# Substitutions in a nanobody against the SgrAlc control protein

The target was the SgrAlc control protein from Pseudomonadota: MGPTSNFGPVIRSLRQRQRWSQERLAELANLNRTYVGEIERGDVVPSLLTAHKLAVALQTPLSVLIARCEHRATACGSGKPAGN

The starting nanobody, numbered sequentially rather than by an antibody scheme, was: QVQLVESGGGSVQAGGSLRLSCAASGRTSSIYTMAWFRQAPGKERENVAVIALDLNRTYYAESVKGRFTISRDNAKNTVYLQMNSLKPEDTAVYYCAATNDEYATIYRPSSYQYWGQGTQVTVSS

The two are predicted to dock like this:
Amino acid sequence: MGPTSNFGPVIRSLRQRQRWSQERLAELANLNRTYVGEIERGDVVPSLLTAHKLAVALQTPLSVLIARCEHRATACGSGKPAGN
Amino acid sequence: QVQLVESGGGSVQAGGSLRLSCAASGRTSSIYTMAWFRQAPGKERENVAVIALDLNRTYYAESVKGRFTISRDNAKNTVYLQMNSLKPEDTAVYYCAATNDEYATIYRPSSYQYWGQGTQVTVSS
Repeated sequence: MGPTSNFGPVIRSLRQRQRWSQERLAELANLNRTYVGEIERGDVVPSLLTAHKLAVALQTPLSVLIARCEHRATACGSGKPAGN
Repeated sequence: QVQLVESGGGSVQAGGSLRLSCAASGRTSSIYTMAWFRQAPGKERENVAVIALDLNRTYYAESVKGRFTISRDNAKNTVYLQMNSLKPEDTAVYYCAATNDEYATIYRPSSYQYWGQGTQVTVSS
């Protein structure tokens, strides 16, 4: 899904605005630090439950995070233009 | 570059209502989110309500849900906080805040760059 492919960069952006390390975010979200890193890099697609834990830790509603992901997916368009 | 001016504060008996206004001026087209925060004496500033302008969505602190409503007047660059069923615990200085950062953590005061000077709300029992 488009929103999940952009979720990592959105999470990273919010975390960096708070000047938190990945370890700090992982602690607040009750997640493994390595897993947070994988999510932020886009190496894994988190479950809805994991996405919710991240939203709570970041003090931002999941609906806002998803809307930001959808905006990025729309702005970026497809990764491959059709035959042009 | 953005100025925020609050108005509408004052004193009211418990159970009463007040409507706060926050007029924004300057480069307001770059603002993603506006919010109301409040600070009681000896306490930290806390989020009351948020309006994500680009998403047209509103969010509320649990302590005010059902009693307070944040709204905006698109034509006047003004955000309102309608406060009903006021309690003495709502006594605080209320601040309007705004951010031009799409990736702000919307409940945290540190994520907001623009602040009004505050308006006092006092609720007597």

All structures and outcomes here were computed predictions, and nothing was measured in a lab.

1. T105L, in the nanobody's CDR3 loop, ranked better than the start and became the working design. Threonine had rested against target L14, Q18 and L58 and hydrogen bonded to Q18. Leucine gave up that bond but kept the packing and also reached target W20, suggesting that this largely hydrophobic patch preferred a bigger nonpolar side chain. Nearby, binder I106 gained a backbone hydrogen bond with target Q59, while binder R108 stopped packing against Q18.

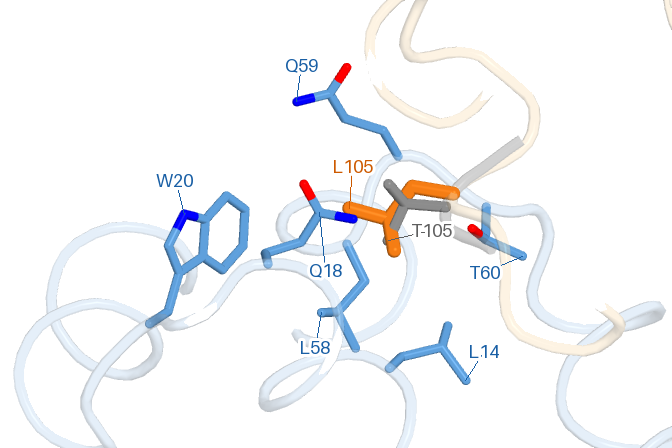
T105L, with the old side chain in gray, the new one in orange, and target L14, Q18, W20, L58, Q59 and T60 in blue. In every panel, a dashed line is a polar contact in that particular model; some don't hold up in repeat predictions, and the text doesn't count them.

2. With Y59P, in CDR2, the design ranked far worse. The tyrosine had lain against target P61 and V64 and hydrogen bonded to S63, whereas the proline variant could not be placed reliably on the target. Proline lacks both the aromatic ring and the hydroxyl, and it restricts the backbone, so any of these differences could have mattered.

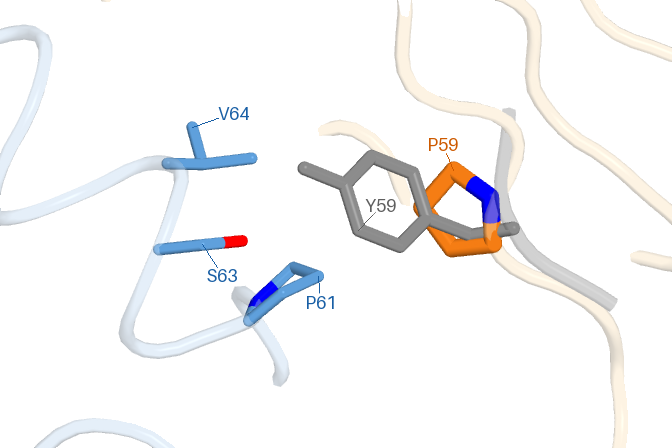
Y59P on the binder, beside target P61, S63 and V64.

3. The CDR3 substitution Y103F ranked worse. In the working design, tyrosine sat along a target helix, against V10, S13, L14 and R17. Phenylalanine removed only the hydroxyl, yet left the predicted complex uncertain. That hinted at a role for the ring's polar tip, though the packing contacts alone did not explain the drop.

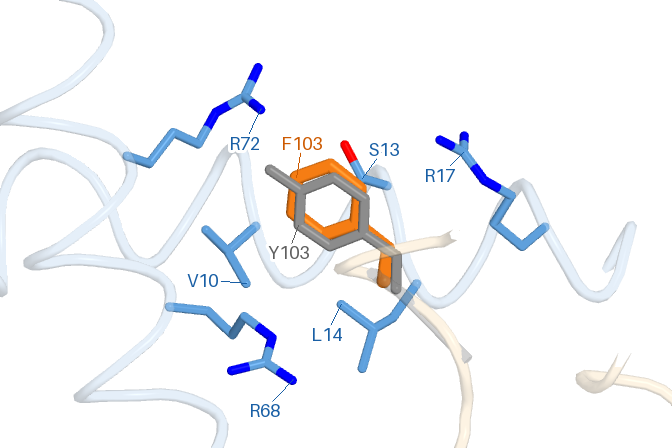
Y103F among target V10, S13, L14, R17, R68 and R72.

4. Y103I, at the same position, ranked far worse than the working design. No dependable arrangement emerged, so there were no new contacts to inspect. Isoleucine is hydrophobic but short and branched, and it probably could not cover the target helix from V10 to R17 as tyrosine's flat ring had.

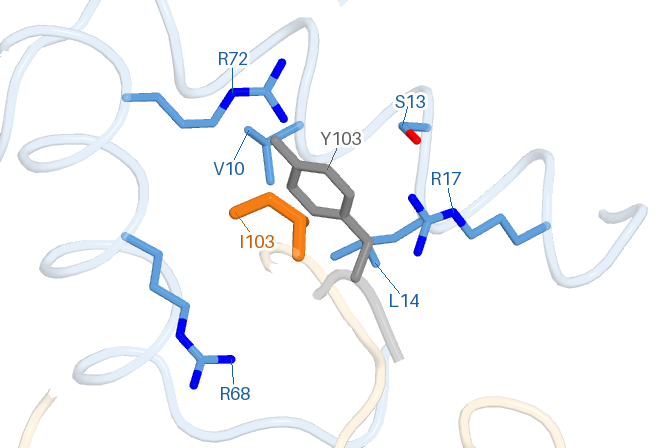
Y103I with target V10, S13, L14, R17, R68 and R72.

5. Next came S111A in CDR3, which ranked far worse. The serine had hydrogen bonded to target Q18, and with alanine the nanobody's placement became unclear. Alanine is serine without its hydroxyl, so the likeliest reading was that this small polar link mattered more than its size suggested.

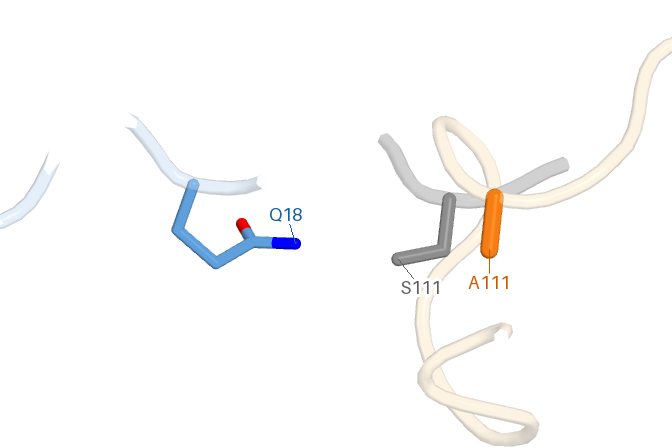
S111A and target Q18.

6. The design carrying I106P, also in CDR3, ranked far worse. Isoleucine had packed against target T60 and P61 while its backbone hydrogen bonded to Q59 and T60. The variant gave no trustworthy complex. Proline has no backbone NH to donate and allows few conformations, so it plausibly disrupted the pairing with this target loop.

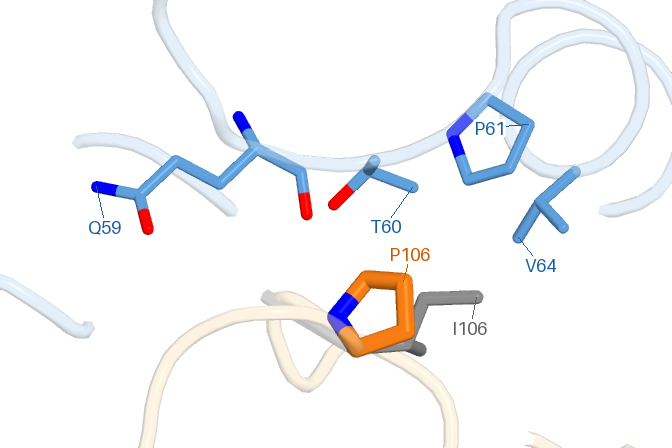
I106P laid onto the earlier design's pose, with target Q59, T60, P61 and V64.

7. In CDR2, R57Y ranked far worse. The arginine had only grazed target S63, so there was little direct contact to lose, yet the tyrosine variant had no reliable position on the target. A rigid, bulky ring may have fitted poorly where a flexible chain had been, but the contacts did not settle the cause.

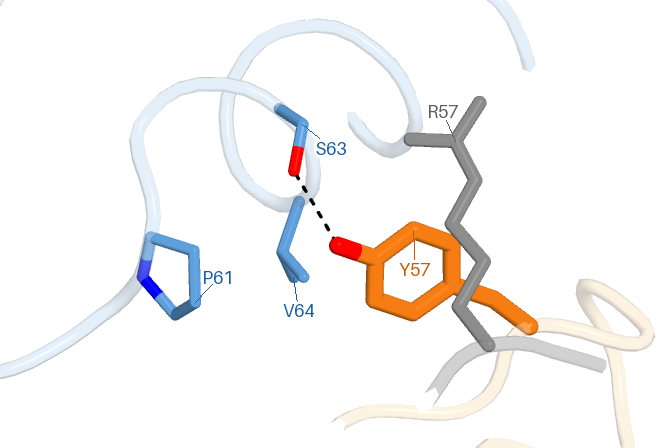
R57Y near target P61, S63 and V64.

8. A52V, another CDR2 substitution, ranked far better and joined T105L in the working design. Alanine had made no consistent contact with the target, and valine merely brushed target V64 and R68. Such light contact hardly accounted for so large a gain. Valine's extra bulk may have filled a small gap or steadied the neighbouring CDR2 residues.

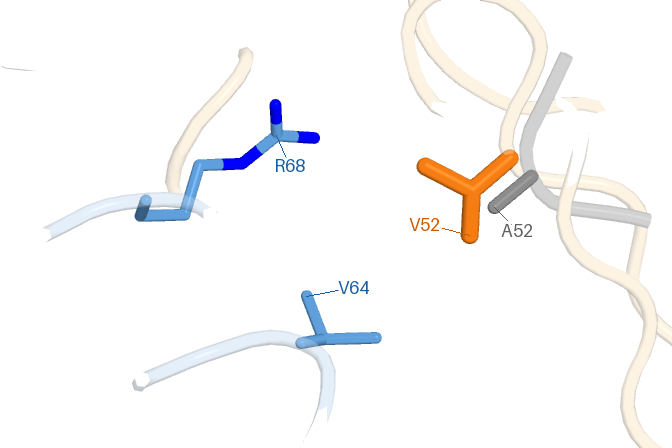
A52V beside target V64 and R68.

9. I106P was tried again, now with V52 present, and ranked far worse. Isoleucine had still been making its backbone bonds to target Q59 and T60 and packing against T60 and P61, and proline again left the complex unresolved. The gain in CDR2 evidently could not make up for disturbing this stretch of CDR3.

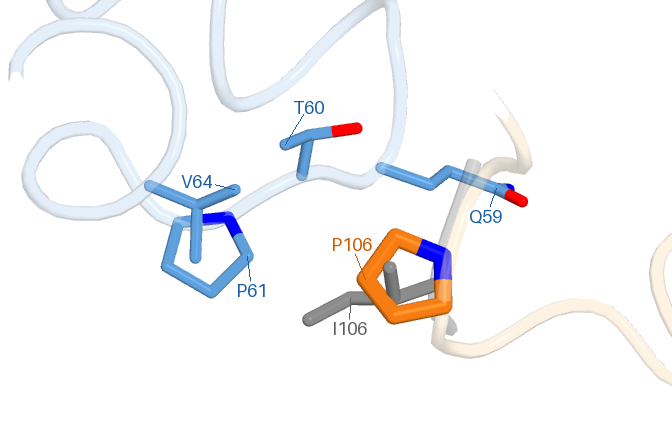
I106P with target Q59, T60, P61 and V64.

10. R57M ranked better and was carried forward alongside A52V and T105L. In the design with V52, this CDR2 arginine had hydrogen bonded to the backbone of target S63. Methionine packed against S63 instead. Set beside the tyrosine result, which came before V52 was added, this suggested that the site suited a slim, flexible side chain and did not need a positive charge.

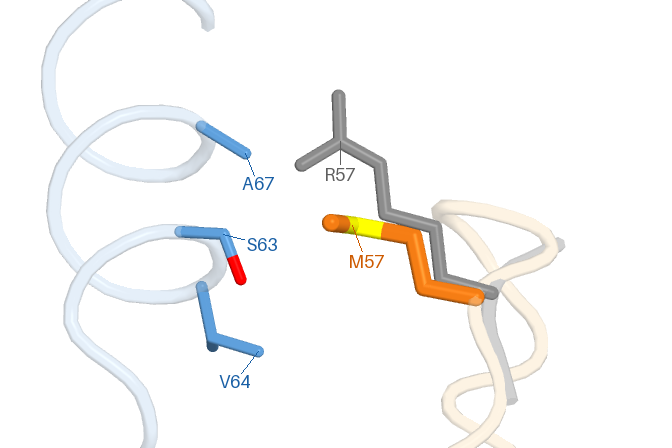
R57M next to target S63, V64 and A67.

11. The reversal V52A ranked worse, so valine stayed. Going back to alanine removed the faint contacts with target V64 and R68. Binder L55 now packed against V64, but that was apparently not enough to compensate. Valine had thus been favored over alanine with either arginine or methionine at binder position 57.

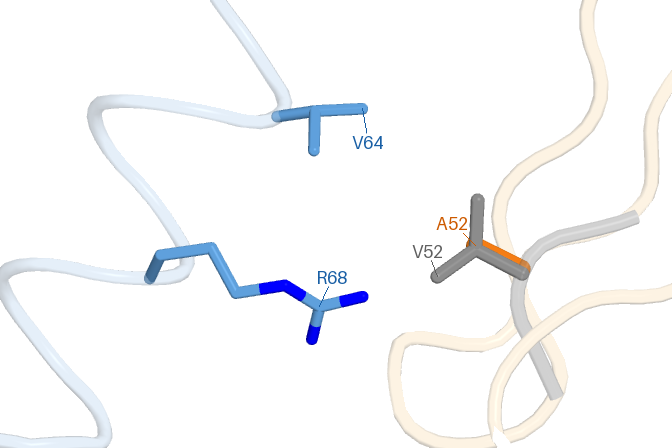
V52A with target V64 and R68.

12. With D101N in CDR3, the design ranked far worse. Aspartate had packed against target R17 and formed a salt bridge with it, while asparagine made only glancing contact. Binder Y103 also lost its packing against R17, and binder R108 lost its hydrogen bond to target Q18. Since asparagine is nearly the same shape as aspartate, the missing negative charge was the probable cause, perhaps because it had held R17 in place for other contacts.

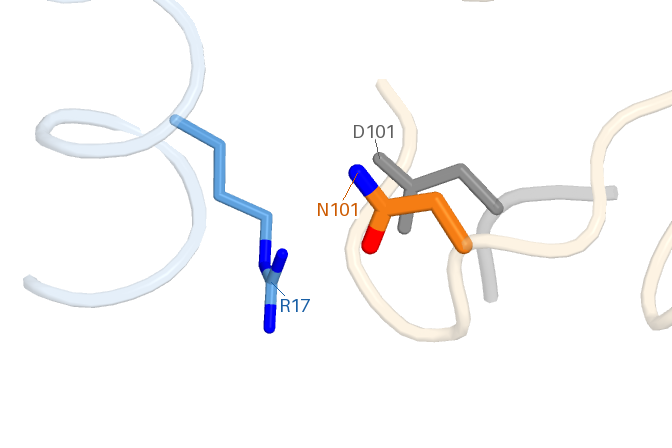
D101N and target R17.

13. D54N, the same chemical change in CDR2, ranked far worse. Aspartate had formed a salt bridge with target R68, and the neutral amide kept no lasting contact with the target. Asparagine can still make hydrogen bonds, so the result pointed to charge pairing as the main contribution of this position.

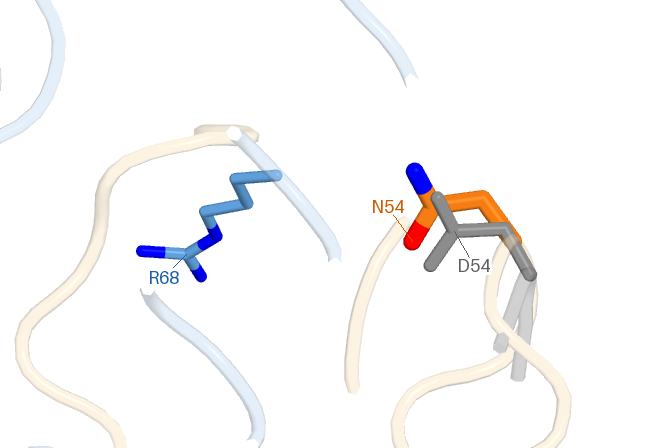
D54N and target R68.

14. S111Q in CDR3 ranked far worse. Glutamine hydrogen bonded to target Q18, as serine had, and the losses appeared elsewhere. Binder L105 no longer reached target W20, and binder I106 lost both its backbone bond and its packing with target T60. The longer side chain may have pushed the loop out of position. Together with S111A, this implied a need for a residue that was both polar and small.

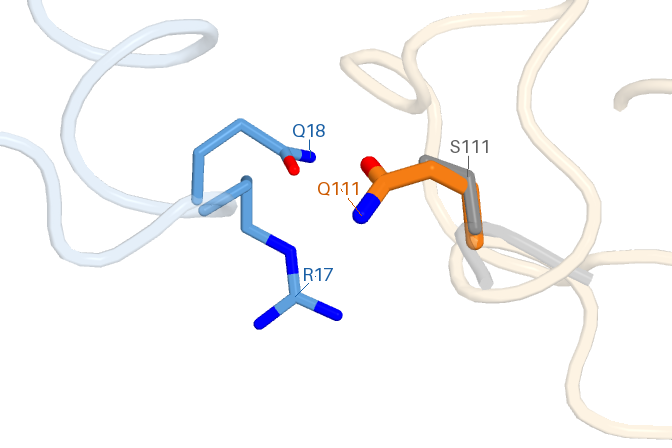
S111Q beside target R17 and Q18.

15. The design with Y103R ranked far worse. By this stage, the CDR3 tyrosine was hydrogen bonding to target R72 as well as lying against V10, S13, L14 and R17. Arginine yielded no convincing docked structure. It removed the aromatic ring and brought a positive charge to a site flanked by target arginines, both of which were plausibly unfavorable.

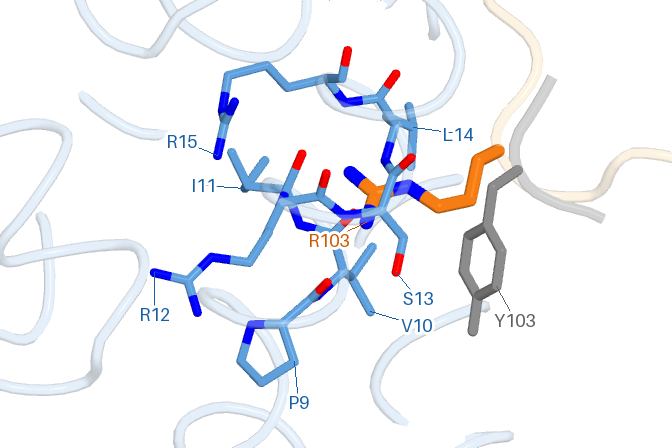
Y103R laid onto the earlier design's pose, with target residues P9 through R15.

16. I106Y ranked far worse. Isoleucine's backbone bonds to target Q59 and T60, and its packing against T60 and P61, gave way to a complex too uncertain to interpret. Unlike proline, tyrosine keeps an ordinary backbone, so a missing NH could not explain both substitutions. The size and shape of the side chain probably mattered at this CDR3 position too.

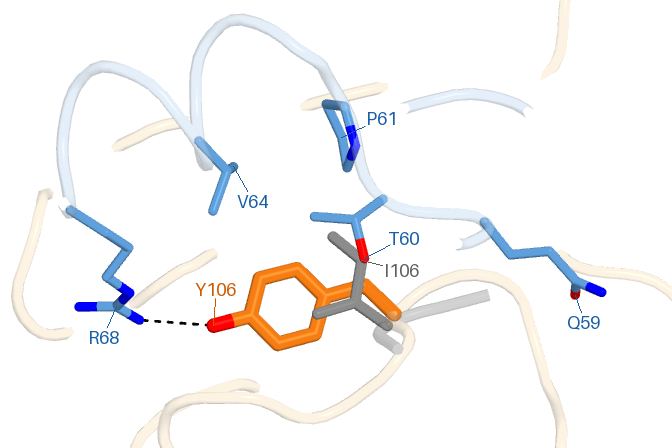
I106Y among target Q59, T60, P61, V64 and R68.

17. L105W, in CDR3, ranked far worse. Tryptophan kept leucine's packing with target Q18, W20 and L58, added Q59, and traded packing against L14 for a hydrogen bond to its backbone. However, binder I106 lost its backbone bond and packing with target T60, and binder Y107 stopped packing against Q59. The large ring appeared to make room for itself at its neighbours' expense.

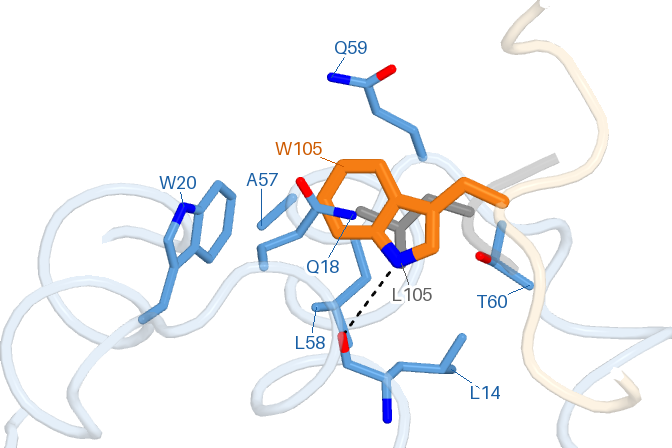
L105W with target L14, Q18, W20, A57, L58, Q59 and T60.

The best design overall was A52V+R57M+T105L, which ranked far better than the start and had a confidently predicted interface. Its sequence was: QVQLVESGGGSVQAGGSLRLSCAASGRTSSIYTMAWFRQAPGKERENVAVIVLDLNMTYYAESVKGRFTISRDNAKNTVYLQMNSLKPEDTAVYYCAATNDEYALIYRPSSYQYWGQGTQVTVSS

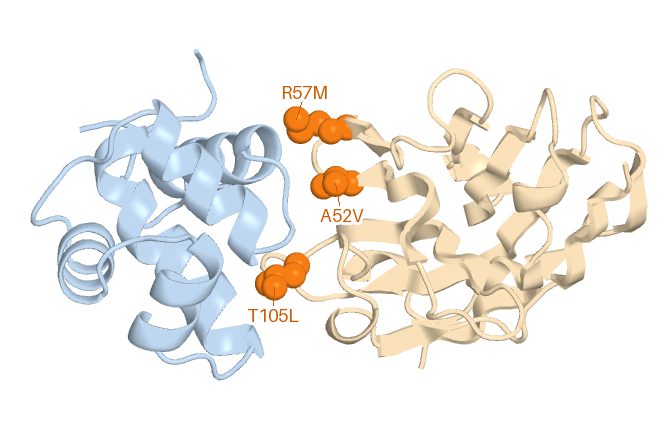
The whole final complex, with the target in pale blue, the binder in pale orange, and the side chains changed by A52V+R57M+T105L as orange spheres.

The predictions favored a binder that met the target's arginines with negative charge. Binder D54 paired with target R68 and binder D101 with target R17, and even a neutral residue of similar shape was costly at either position. Binder position 103 did best with tyrosine, whose ring lay along the target helix and whose hydroxyl could reach R72. Phenylalanine, isoleucine and arginine all fell short.

The rest of CDR3 called for a close fit. At binder position 105, the medium-sized, nonpolar leucine suited the patch around target L14, W20 and L58 better than threonine or tryptophan. Binder I106 and Y107 paired through their backbones with the target loop at Q59, while R108 and the small, polar S111 hydrogen bonded to target Q18. In CDR2, the favored side chains were valine at 52, a flexible methionine at 57 against target S63, and tyrosine at 59 over target P61 and V64. Binder L55, E102, Y107 and R108 made contacts but were never varied, so their preferences remained unknown.

The changes to avoid, by these predictions, were neutralizing either aspartate, removing the hydroxyl at binder position 103 or 111, lengthening the side chain at 111, placing proline at 59 or 106, and putting a bulky aromatic ring at 57, 105 or 106.